# Mutating a minibinder against a GntR-type protein

The target is an HTH GntR-type domain-containing protein from Bacillota, a member of a family of bacterial transcription regulators. The sequence shown may be only part of the protein.

Target sequence: MELNNTIAKPLYKQLEDQLKEEIDTGKRKAGSRLPTENELSTTYNVSRVTVRKALAGLSELGYLDRKSGKGTFVAEKRIQRNISKGVTGFSEMCRTMGAVPGAKTIKIAIEDPTEKDMELMHITPDKKILVLERIRYADEKPVLLEINRFPESFSFLFGENLNDTSLYDVLQNHNIIFDHSDKTLDIVFASAQEAKILGISKGYPLLRIESTIYNTDCSLVQRCKQLCIGDKFKFTI

The site takes in the target's strands around I79 and L185, a helix carrying F90 and M97, and a loop running from I229 to F235. The binder is a 68-residue miniprotein.

Starting binder: RNRVTIYVDFRDPRLVEYLMRAIAFGLFFGPFDGGDYDFTIHNTSSPDDEDTDEKLERLRAFLERFQR

Structure prediction before any mutation:
Amino acid sequence: MELNNTIAKPLYKQLEDQLKEEIDTGKRKAGSRLPTENELSTTYNVSRVTVRKALAGLSELGYLDRKSGKGTFVAEKRIQRNISKGVTGFSEMCRTMGAVPGAKTIKIAIEDPTEKDMELMHITPDKKILVLERIRYADEKPVLLEINRFPESFSFLFGENLNDTSLYDVLQNHNIIFDHSDKTLDIVFASAQEAKILGISKGYPLLRIESTIYNTDCSLVQRCKQLCIGDKFKFTI
Amino acid sequence: RNRVTIYVDFRDPRLVEYLMRAIAFGLFFGPFDGGDYDFTIHNTSSPDDEDTDEKLERLRAFLERFQR
């Protein structure tokens, strides 16, 4: 496909899209080496600066791996999916990626509320909280630590099998509706305990997601904290 | 509507790259995440510079892929 200066889209973006299509259709296989910057510049009749910008963009999107001294390669694992409403949890994400989801419950207990519980859930110190802690797995490898905090009225969860099952499906079966959430995201570094649980090094970067999840009437369903190993798989975006 | 607040220090480009990859992996698994997102980005670096604006715009463009 020939690049065209008369199209409103910048040349580097046109090159990105062309290479992306070649990778997506399998014309350039995972693990294969790309032509050099000079070769791409010649083939597509664009400057080396343009080529560099396109390749940097594809690398940031997870399409390419740069191997020092050896060149630039098509990334080994990529996920192509249409993002839509209705993606409902970890298990569906894993199946879409072609990975086997799993879960192991490490704690389910009734506890006194923390200050954050009282503030965010609007409860008094005499109320109780159900705390659920699970390790989530993709292909039998830990990928996140999930801590859910519910009102005590969710004690029906003690009677449920939460190993290798979807918590979302269990809650739906009890007519618990998730309508909206408030989330914060930041990068934190694994403590010694978190590293042991997740099978990673102390200080490894984790994506921390803290969520408060509400029903349609704005009543609280849960607080959730997730510590995710964010580079477990490369994503194509 | 789902409100998502992201805290990021743009002075460390490797953490920005990790953040973007981690968000793609993590935003689509949780107890409930199939809706529209309203994103807010807080740059925690100080002072800002010209590269900060470019990085912010790239993060915004990335996040637009998770909108309806």
């Amino acid at each position: 496909m020939e690049l065209n200066n008369t199209i409103a889209k910048p040349l580097y973006k046109q090159l990105e899209d062309q290479l992306k299509e070649e990778i997506d259709t399998g014309k350039r296989k995972a693990g294969s080496r790309l032509p050099t910057e000079n070769e791409l510049s010649t083939t597509y009749n664009v400057s080396r600066v343009t080529v560099r910008k396109a390749l940097a963009g594809l690398s940031e999107l997870g399409y390419l791996d740069r191997k020092s001294g050896k060149g630039t390669f098509v990334a080994e694992k990529r996920i192509q999916r249409n993002i839509s409403k209705g993606v409902t949890g970890f298990s569906e994400m894993c199946r879409t990626m072609g990975a086997v989801p799993g879960a192991k419950t490490i704690k389910i207990a009734i506890e006194d509320p923390t200050e954050k519980d009282m503030e965010l859930m609007h409860i008094t110190p005499d109320k109780k909280i159900l705390v659920l802690e699970r390790i989530r797995y993709a292909d039998e490898k830990p990928v996140l630590l999930e801590i859910n905090r519910f009102p005590e009225s969710f004690s029906f969860l003690f009677g449920e099998n939460l190993n290798d099952t979807s918590l979302y499906d269990v809650l739906q079966n009890h007519n618990i509706i998730f309508d909206h959430s408030d989330k914060t995201l930041d990068i934190v570094f694994a403590s010694a305990q978190e590293a042991k649980i997740l099978g990673i090094s102390k200080g490894y970067p984790l994506l921390r997601i803290e969520s408060t999840i509400y029903n349609t009437d704005c009543s609280l369903v849960q607080r959730c904290k997730q510590l995710c190993i964010g580079d477990k798989f490369k994503f194509t975006i | 509507r789902n409100r998502v607040t992201i805290y990021v220090d743009f002075r460390d480009p490797r953490l920005v790259e990790y953040l973007m990859r981690a968000i793609a992996f993590g935003l689509f698994f949780g107890p409930f995440d199939g809706g529209d997102y309203d994103f807010t980005i807080h740059n925690t670096s100080s002072p800002d510079d010209e590269d900060t604006d470019e990085k912010l715009e790239r993060l915004r463009a990335f996040l637009e892929r998770f909108q309806r």

Every structure and every change in binding here is computed, not measured. Each round tests a few mutations on the baseline, the best design so far. Mutated positions always belong to the binder.

## The helices and the first strand

Round 1. True or false: the variant with L19->A, L27->I and F32->V is predicted to outperform the baseline.

Result: False, it is predicted to underperform. L19 rests against the target's I187, which alanine no longer reaches, and position 27 loses a faint touch on target L185. F32 lies against target Y168, F178 and D179, while valine keeps only F178. The binder shifts, and the loss of hydrophobic bulk is a plausible cause.

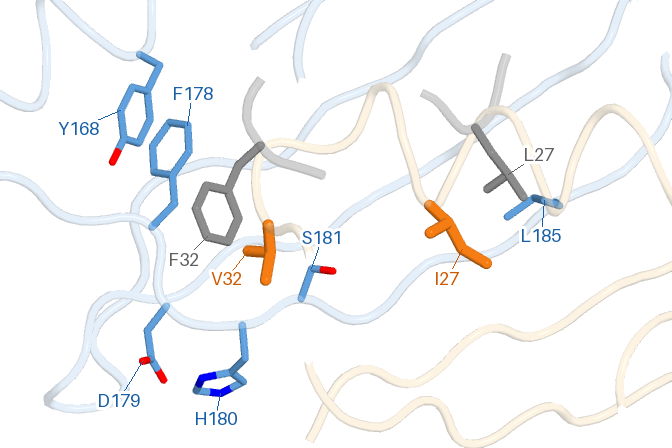
F32->V and L27->I with target Y168, F178, D179 and L185, showing old side chains in gray, new ones in orange and the target in blue. Here and below, any dashes link polar atoms that lie close in one sampled model; the description keeps to bonds found in a majority of the models.

Round 2. I need a binder at least as good as the baseline. Does A24->P with F25->T clear that bar?

Result: No, it is predicted to fall far short. The variant has no reliable placement on the target. Threonine removes a ring that sits among target M97, V143, F233 and F235, and proline may disrupt helix 1. Either could be responsible.

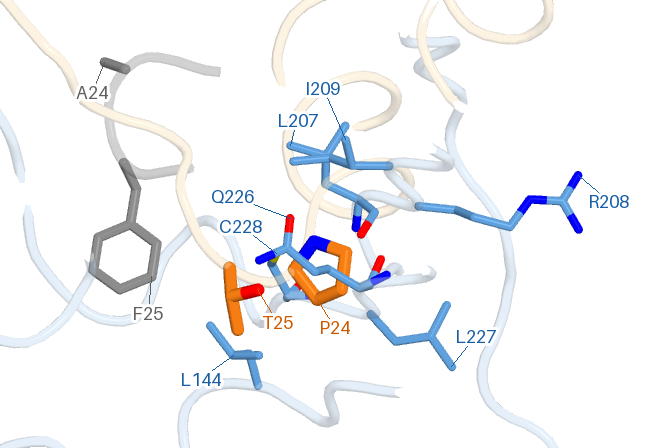
F25->T and A24->P laid onto the earlier pose, with target L144, L207, I209 and C228.

Round 3. Is the combination of T5->R, L15->E and P31->L harmful or helpful?

Result: Helpful, the prediction suggests. R5 keeps threonine's backbone hydrogen bonds to target K183 and L185 and adds a salt bridge to target D182. As the binder shifts, position 15 moves from target F189 to I187, and position 31 leaves target F178 for I209 and C228, a nonpolar patch suited to leucine. All three mutations enter the baseline.

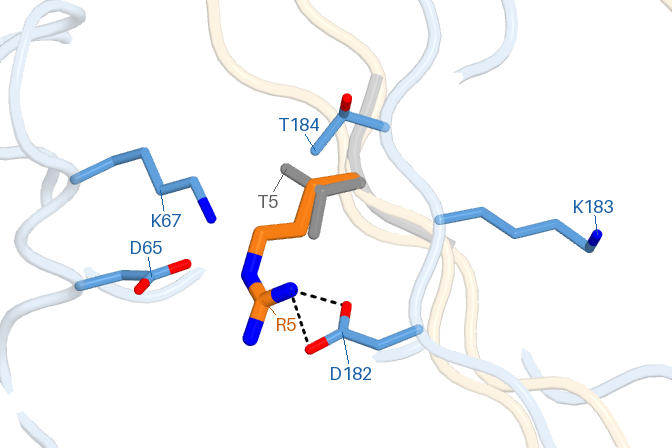
T5->R with target D65, D182, K183 and T184.

Round 4. Would the variant with F29->Y and F62->I bind more weakly than the baseline, or more strongly?

Result: More strongly, according to the prediction. F29 sits among target F90, C94, M97, F233 and F235, yet tyrosine only grazes target M93. Position 62 loses its contact with target I237. These losses do not explain the improvement, though a new salt bridge from binder R21 to target D231 may contribute. Both mutations are carried forward.

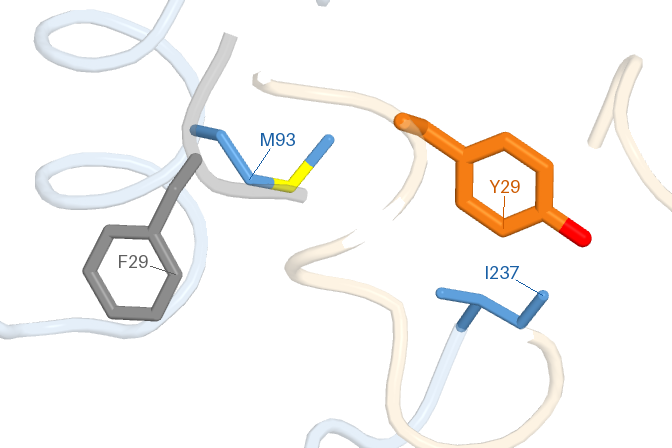
F29->Y with target M93 and I237.

Round 5. What happens to binding with L27->V, F39->L and L56->I?

Result: It is predicted to drop sharply. L27 now nestles against target F90, M97 and V143, whereas valine meets L207 in a shifted pose. Position 39 loses its backbone pairing with target I79 and its contact with R81, and position 56 leaves target E76. Even swaps among hydrophobic residues can apparently upset the fit.

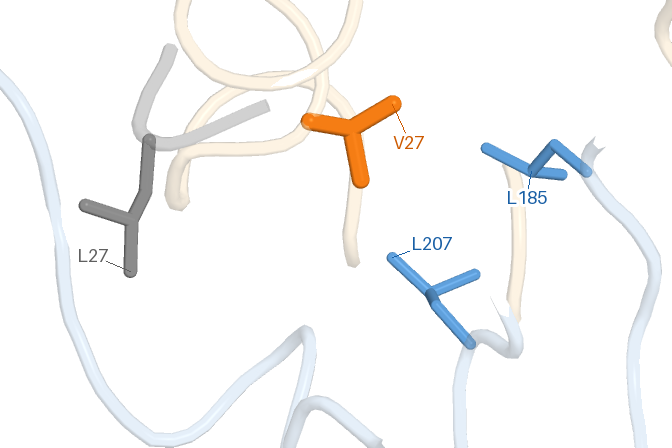
L27->V with target L185 and L207.

## The second strand and the stretch before it

Round 6. True or false: R1->S, G35->P and Y37->E together are expected to beat the baseline.

Result: False, predicted binding is weaker. Binder G35 and Y37 form backbone hydrogen bonds with target I83 and R81, respectively, and both links disappear. Proline has no amide hydrogen to donate, so it may spoil the strand pairing. E37 gains a salt bridge to target K183, but the binder shifts. Position 1 is peripheral before and after.

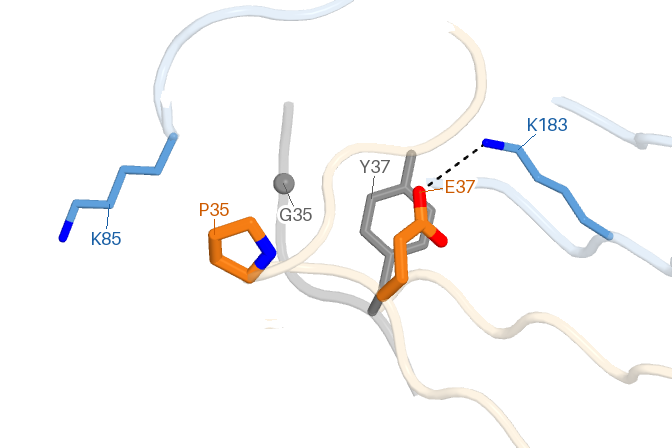
Y37->E and G35->P with target K85 and K183.

Round 7. Does the variant with E15->L and L31->P at least match the baseline?

Result: No, the prediction puts it far behind. Both positions revert to their starting residues and old partners. L15 returns to target F189, and P31 abandons target L144, I209 and C228 for F178. Since R5 remains, at least one of E15 and L31 appears to matter in its own right.

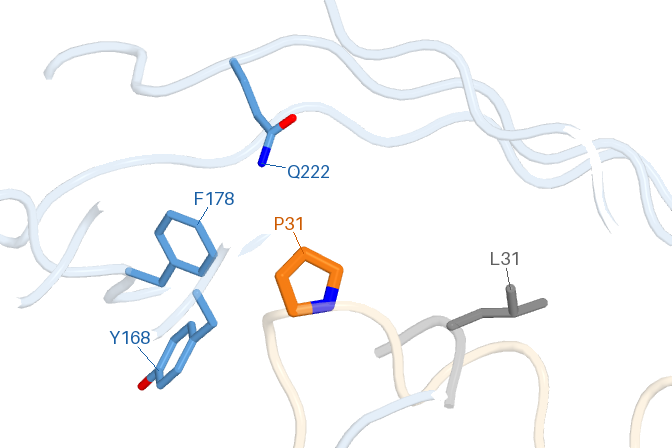
L31->P with target Y168, F178 and Q222.

Round 8. Are R14->Y, F32->D and F39->W harmful or helpful as a set?

Result: Very harmful to predicted binding. F32 lies against target I83, K183 and I209 and pairs with the backbone of G89. Aspartate, probably too short and charged for that spot, only touches G89. In the shifted pose, position 14 loses target F189 and G203, and tryptophan at 39 holds neither target I79 nor R81.

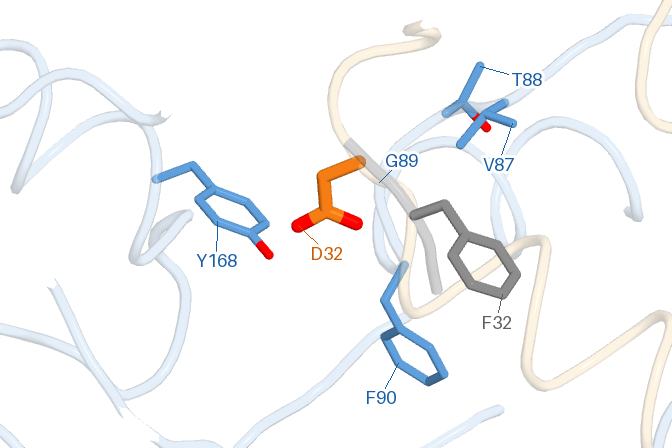
F32->D with target T88, G89, F90 and Y168.

Round 9. Would L27->G with Y37->Q make binding weaker or stronger?

Result: Weaker, the prediction says. Glycine has no side chain to offer target F90, M97 and V143, and merely brushes F233 and F235. Q37 keeps the backbone link to target R81 and the contact with I83, but loses K183. The vacated hydrophobic patch is a likely contributor.

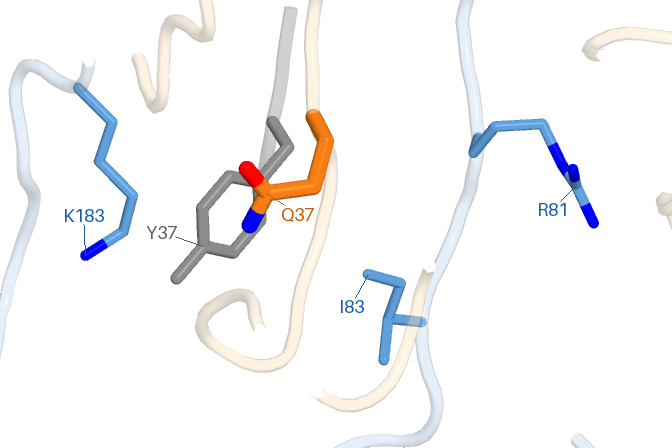
Y37->Q with target R81, I83 and K183.

## Aromatic side chains across the interface

Round 10. What happens to binding with Y7->I, F28->V and R60->L?

Result: It is expected to fall steeply. I7 preserves the backbone pairing with target L185 but trades target K67 for D186. Valine loses F28's contacts with target L185 and L207. L60 still touches target I79 but cannot form arginine's salt bridge to E76. The binder shifts, and the blame cannot be divided.

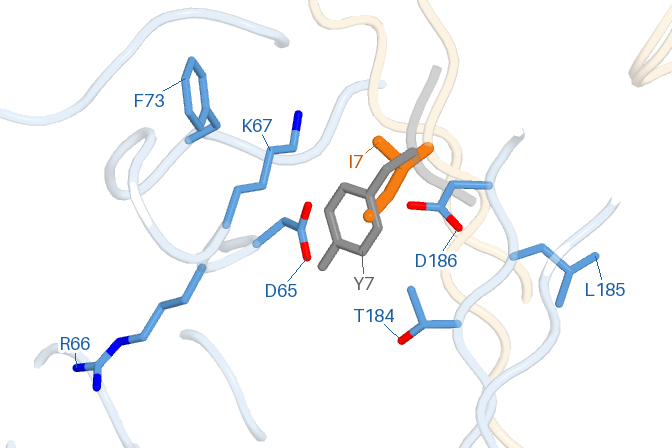
Y7->I with target K67, T184, L185 and D186.

Round 11. True or false: the variant with Y37->L and D48->Y would outperform the baseline in prediction.

Result: False, it is predicted to do far worse. L37 retains none of tyrosine's contacts with target R81, I83 and K183. D48 only skims target K29, and Y48 finds no lasting partner. Hydrophobicity alone seems insufficient at 37, although an indirect effect from 48 is possible.

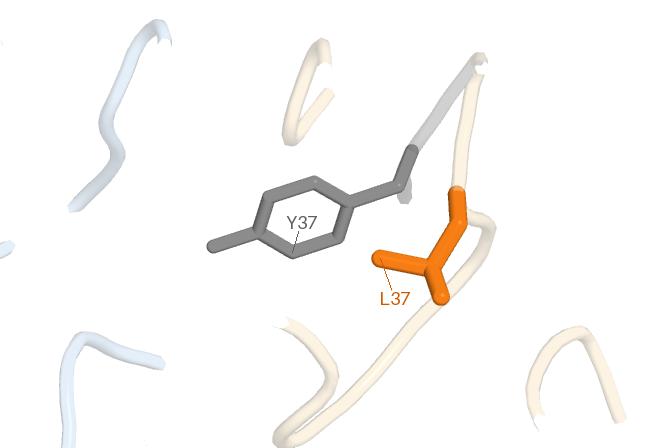
Y37->L, with no target residue close enough to be drawn.

Round 12. If only a binder as good as the baseline will do, does the variant with R3->Y, F32->Y and L63->K qualify?

Result: No, it misses by a wide predicted margin. Its placement is too uncertain to assign new contacts. In the baseline, R3 pairs with the backbone of target S181 and K183, and L63 leans on target I79. Lysine puts a charge at that nonpolar contact, and a hydroxyl at 32 may not fit where phenylalanine does.

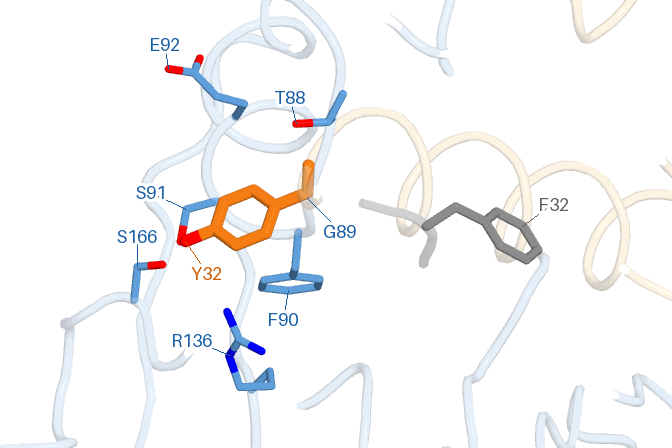
F32->Y laid onto the earlier pose, with target G89, F90, R136 and S166.

Round 13. Is F28->D with L63->H harmful or helpful?

Result: Severely harmful, as modelled. Again the variant has no dependable pose. F28 covers target L185 and L207, where a carboxylate would probably be costly to bury. Histidine also makes position 63 more polar beside target I79.

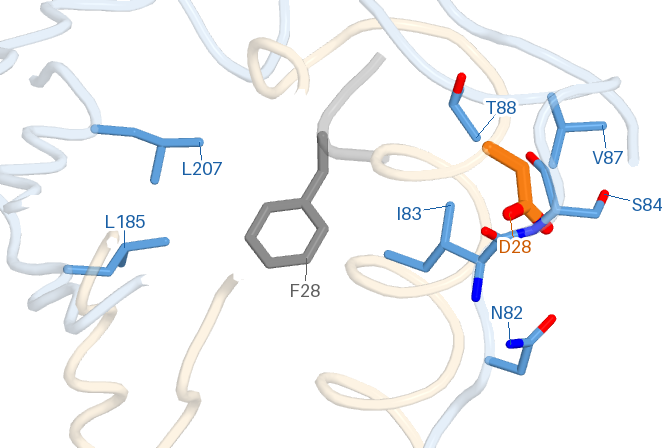
F28->D laid onto the earlier pose, with target I83, L185 and L207.

Round 14. Would Y18->F, F25->A and Y37->E together weaken binding or strengthen it?

Result: Weaken it greatly, by prediction. F18 still lies against target I187, P205, L206 and L207, but lacks the hydroxyl that bonds to the backbone of P205 and G230. A25 gives up the ring's broad contact with target D231 through K234. E37 loses hold of the target as the pose shifts.

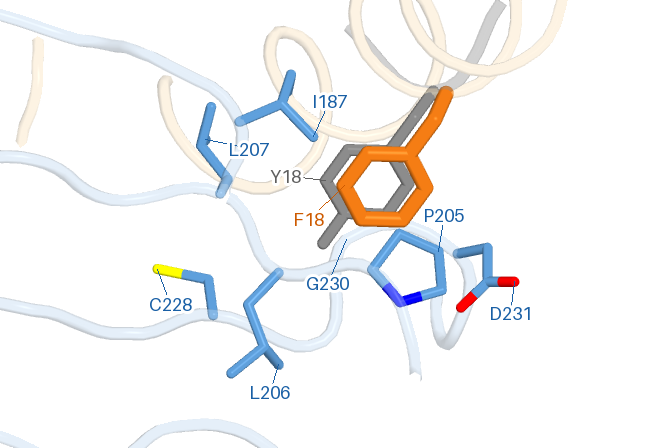
Y18->F with target I187, P205, L207 and G230.

## Along the second strand and the target's terminal loop

Round 15. What happens to binding with F25->A, Y37->E and H42->Y?

Result: It is predicted to go down. A25 holds the target only through backbone bonds to K234 and F235, and E37 keeps just target I83. Position 42, which touches only target D65 as histidine, now also reaches G31, F73 and E76. The drop is smaller than in round 14, which could reflect the retained Y18, the new Y42 or both.

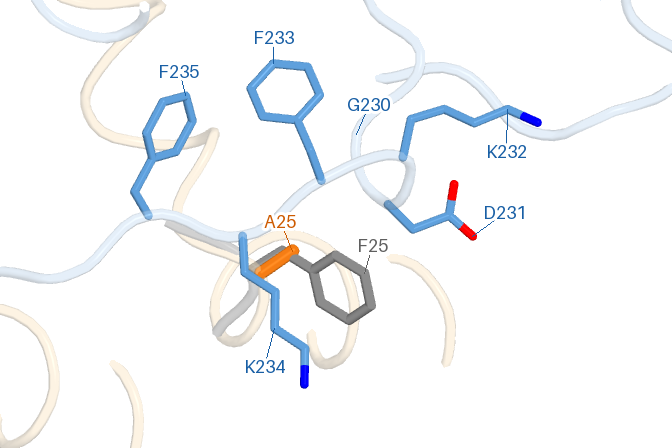
F25->A with target D231, F233, K234 and F235.

Round 16. True or false: A24->V, H42->Y and P47->A together are predicted to outperform the baseline.

Result: True, the variant is expected to bind better. Y42 spreads over target G31, D65, F73, A75 and E76 and hydrogen-bonds to D65, while binder R5 gains a salt bridge to the same aspartate. Position 24 only grazes target F235 either way, and 47 stays clear of the target. The contacts point to Y42, though it is never tested alone. All three mutations join the baseline.

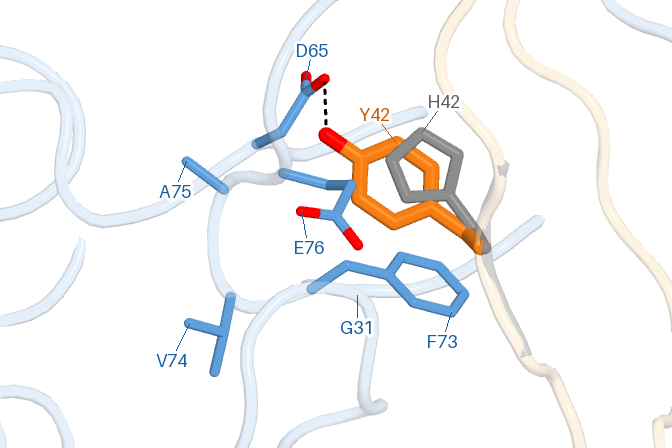
H42->Y with target G31, D65, F73, A75 and E76.

Round 17. Does the variant with R3->E, G26->M and F39->L clear the bar set by the baseline?

Result: No, its predicted binding falls well short. E3 turns a like-charge encounter with target R78 into a salt bridge, but gives up the bridge to target D65, and binder R5 loses target D182. M26 reaches target L185 and L207, which glycine does not. L39 keeps its backbone pairing but loses target R81. The new contacts apparently fail to offset these losses.

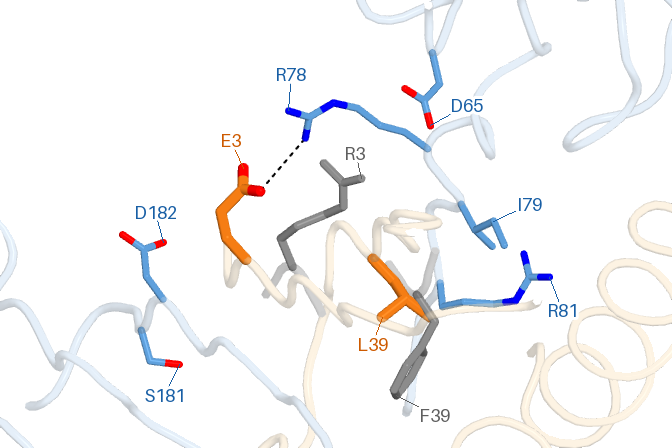
R3->E and F39->L with target D65, R78, I79, R81 and D182.

Round 18. Are F25->Y, F39->M and L56->V harmful or helpful together?

Result: Harmful, the prediction indicates. Y25 keeps most of phenylalanine's contacts but loses target K232. M39 retains target I79 and R81, and position 56 loses only a faint touch on target E76. Elsewhere, binder L27 slips off target M97 and binder F32 off target I209. These modest changes do not clearly explain the result.

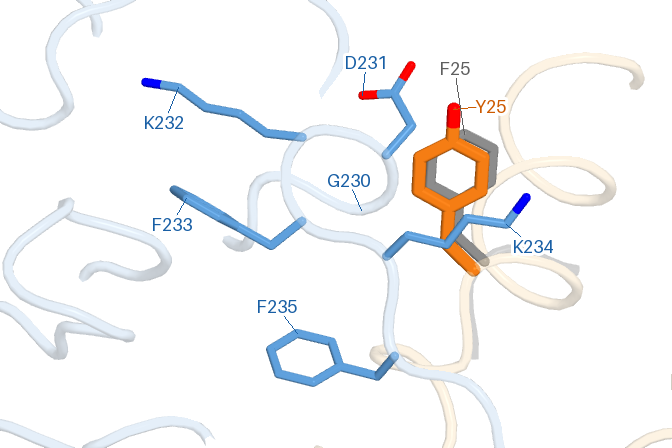
F25->Y with target D231, K232, F233, K234 and F235.

## What the target wants from a binder

The best design comes from round 16 and is predicted to bind far better than the start, in a confidently modelled complex. It carries T5->R, L15->E, A24->V, F29->Y, P31->L, H42->Y, P47->A and F62->I.

Final binder: RNRVRIYVDFRDPREVEYLMRAIVFGLFYGLFDGGDYDFTIYNTSSADDEDTDEKLERLRAILERFQR

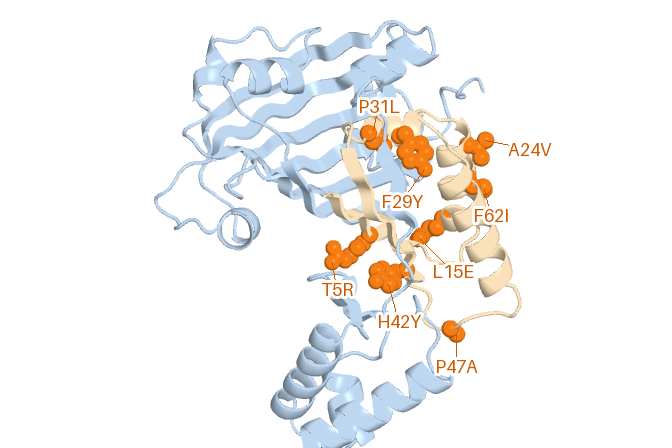
The whole final complex, with the target pale blue, the binder pale orange and side chains that differ from the start as orange spheres.

Mutations are always tested in groups, so preferences at single positions are inferences. The predictions favor two paired strands. Binder residues 3, 5 and 7 run along target S181 to L185, with arginines at 3 and 5 facing target D65 and, for R5, D182. Binder G35, Y37 and F39 pair with target I83, R81 and I79. Tyrosine at 42 adds a broad contact around target D65 and F73.

The predictions also favor closely fitted hydrophobic side chains. Binder L27 meets target F90, M97 and V143, F28 covers target L185, L31 meets target L144, I209 and C228, and F32 lies on target I83 and I209. Binder F25 and Y18 hold the target's loop around G230 to F235, with Y18 supplying both a ring and a hydrogen bond.

Variants fare worse in prediction when they shrink these side chains, place charge at 28 or 32, put polar residues at 63, or introduce proline at 24, 31 or 35. Even close substitutes at 25, 32 and 39 appear only in weaker-ranked designs, and a new salt bridge is no assurance of a predicted gain when existing packing is lost.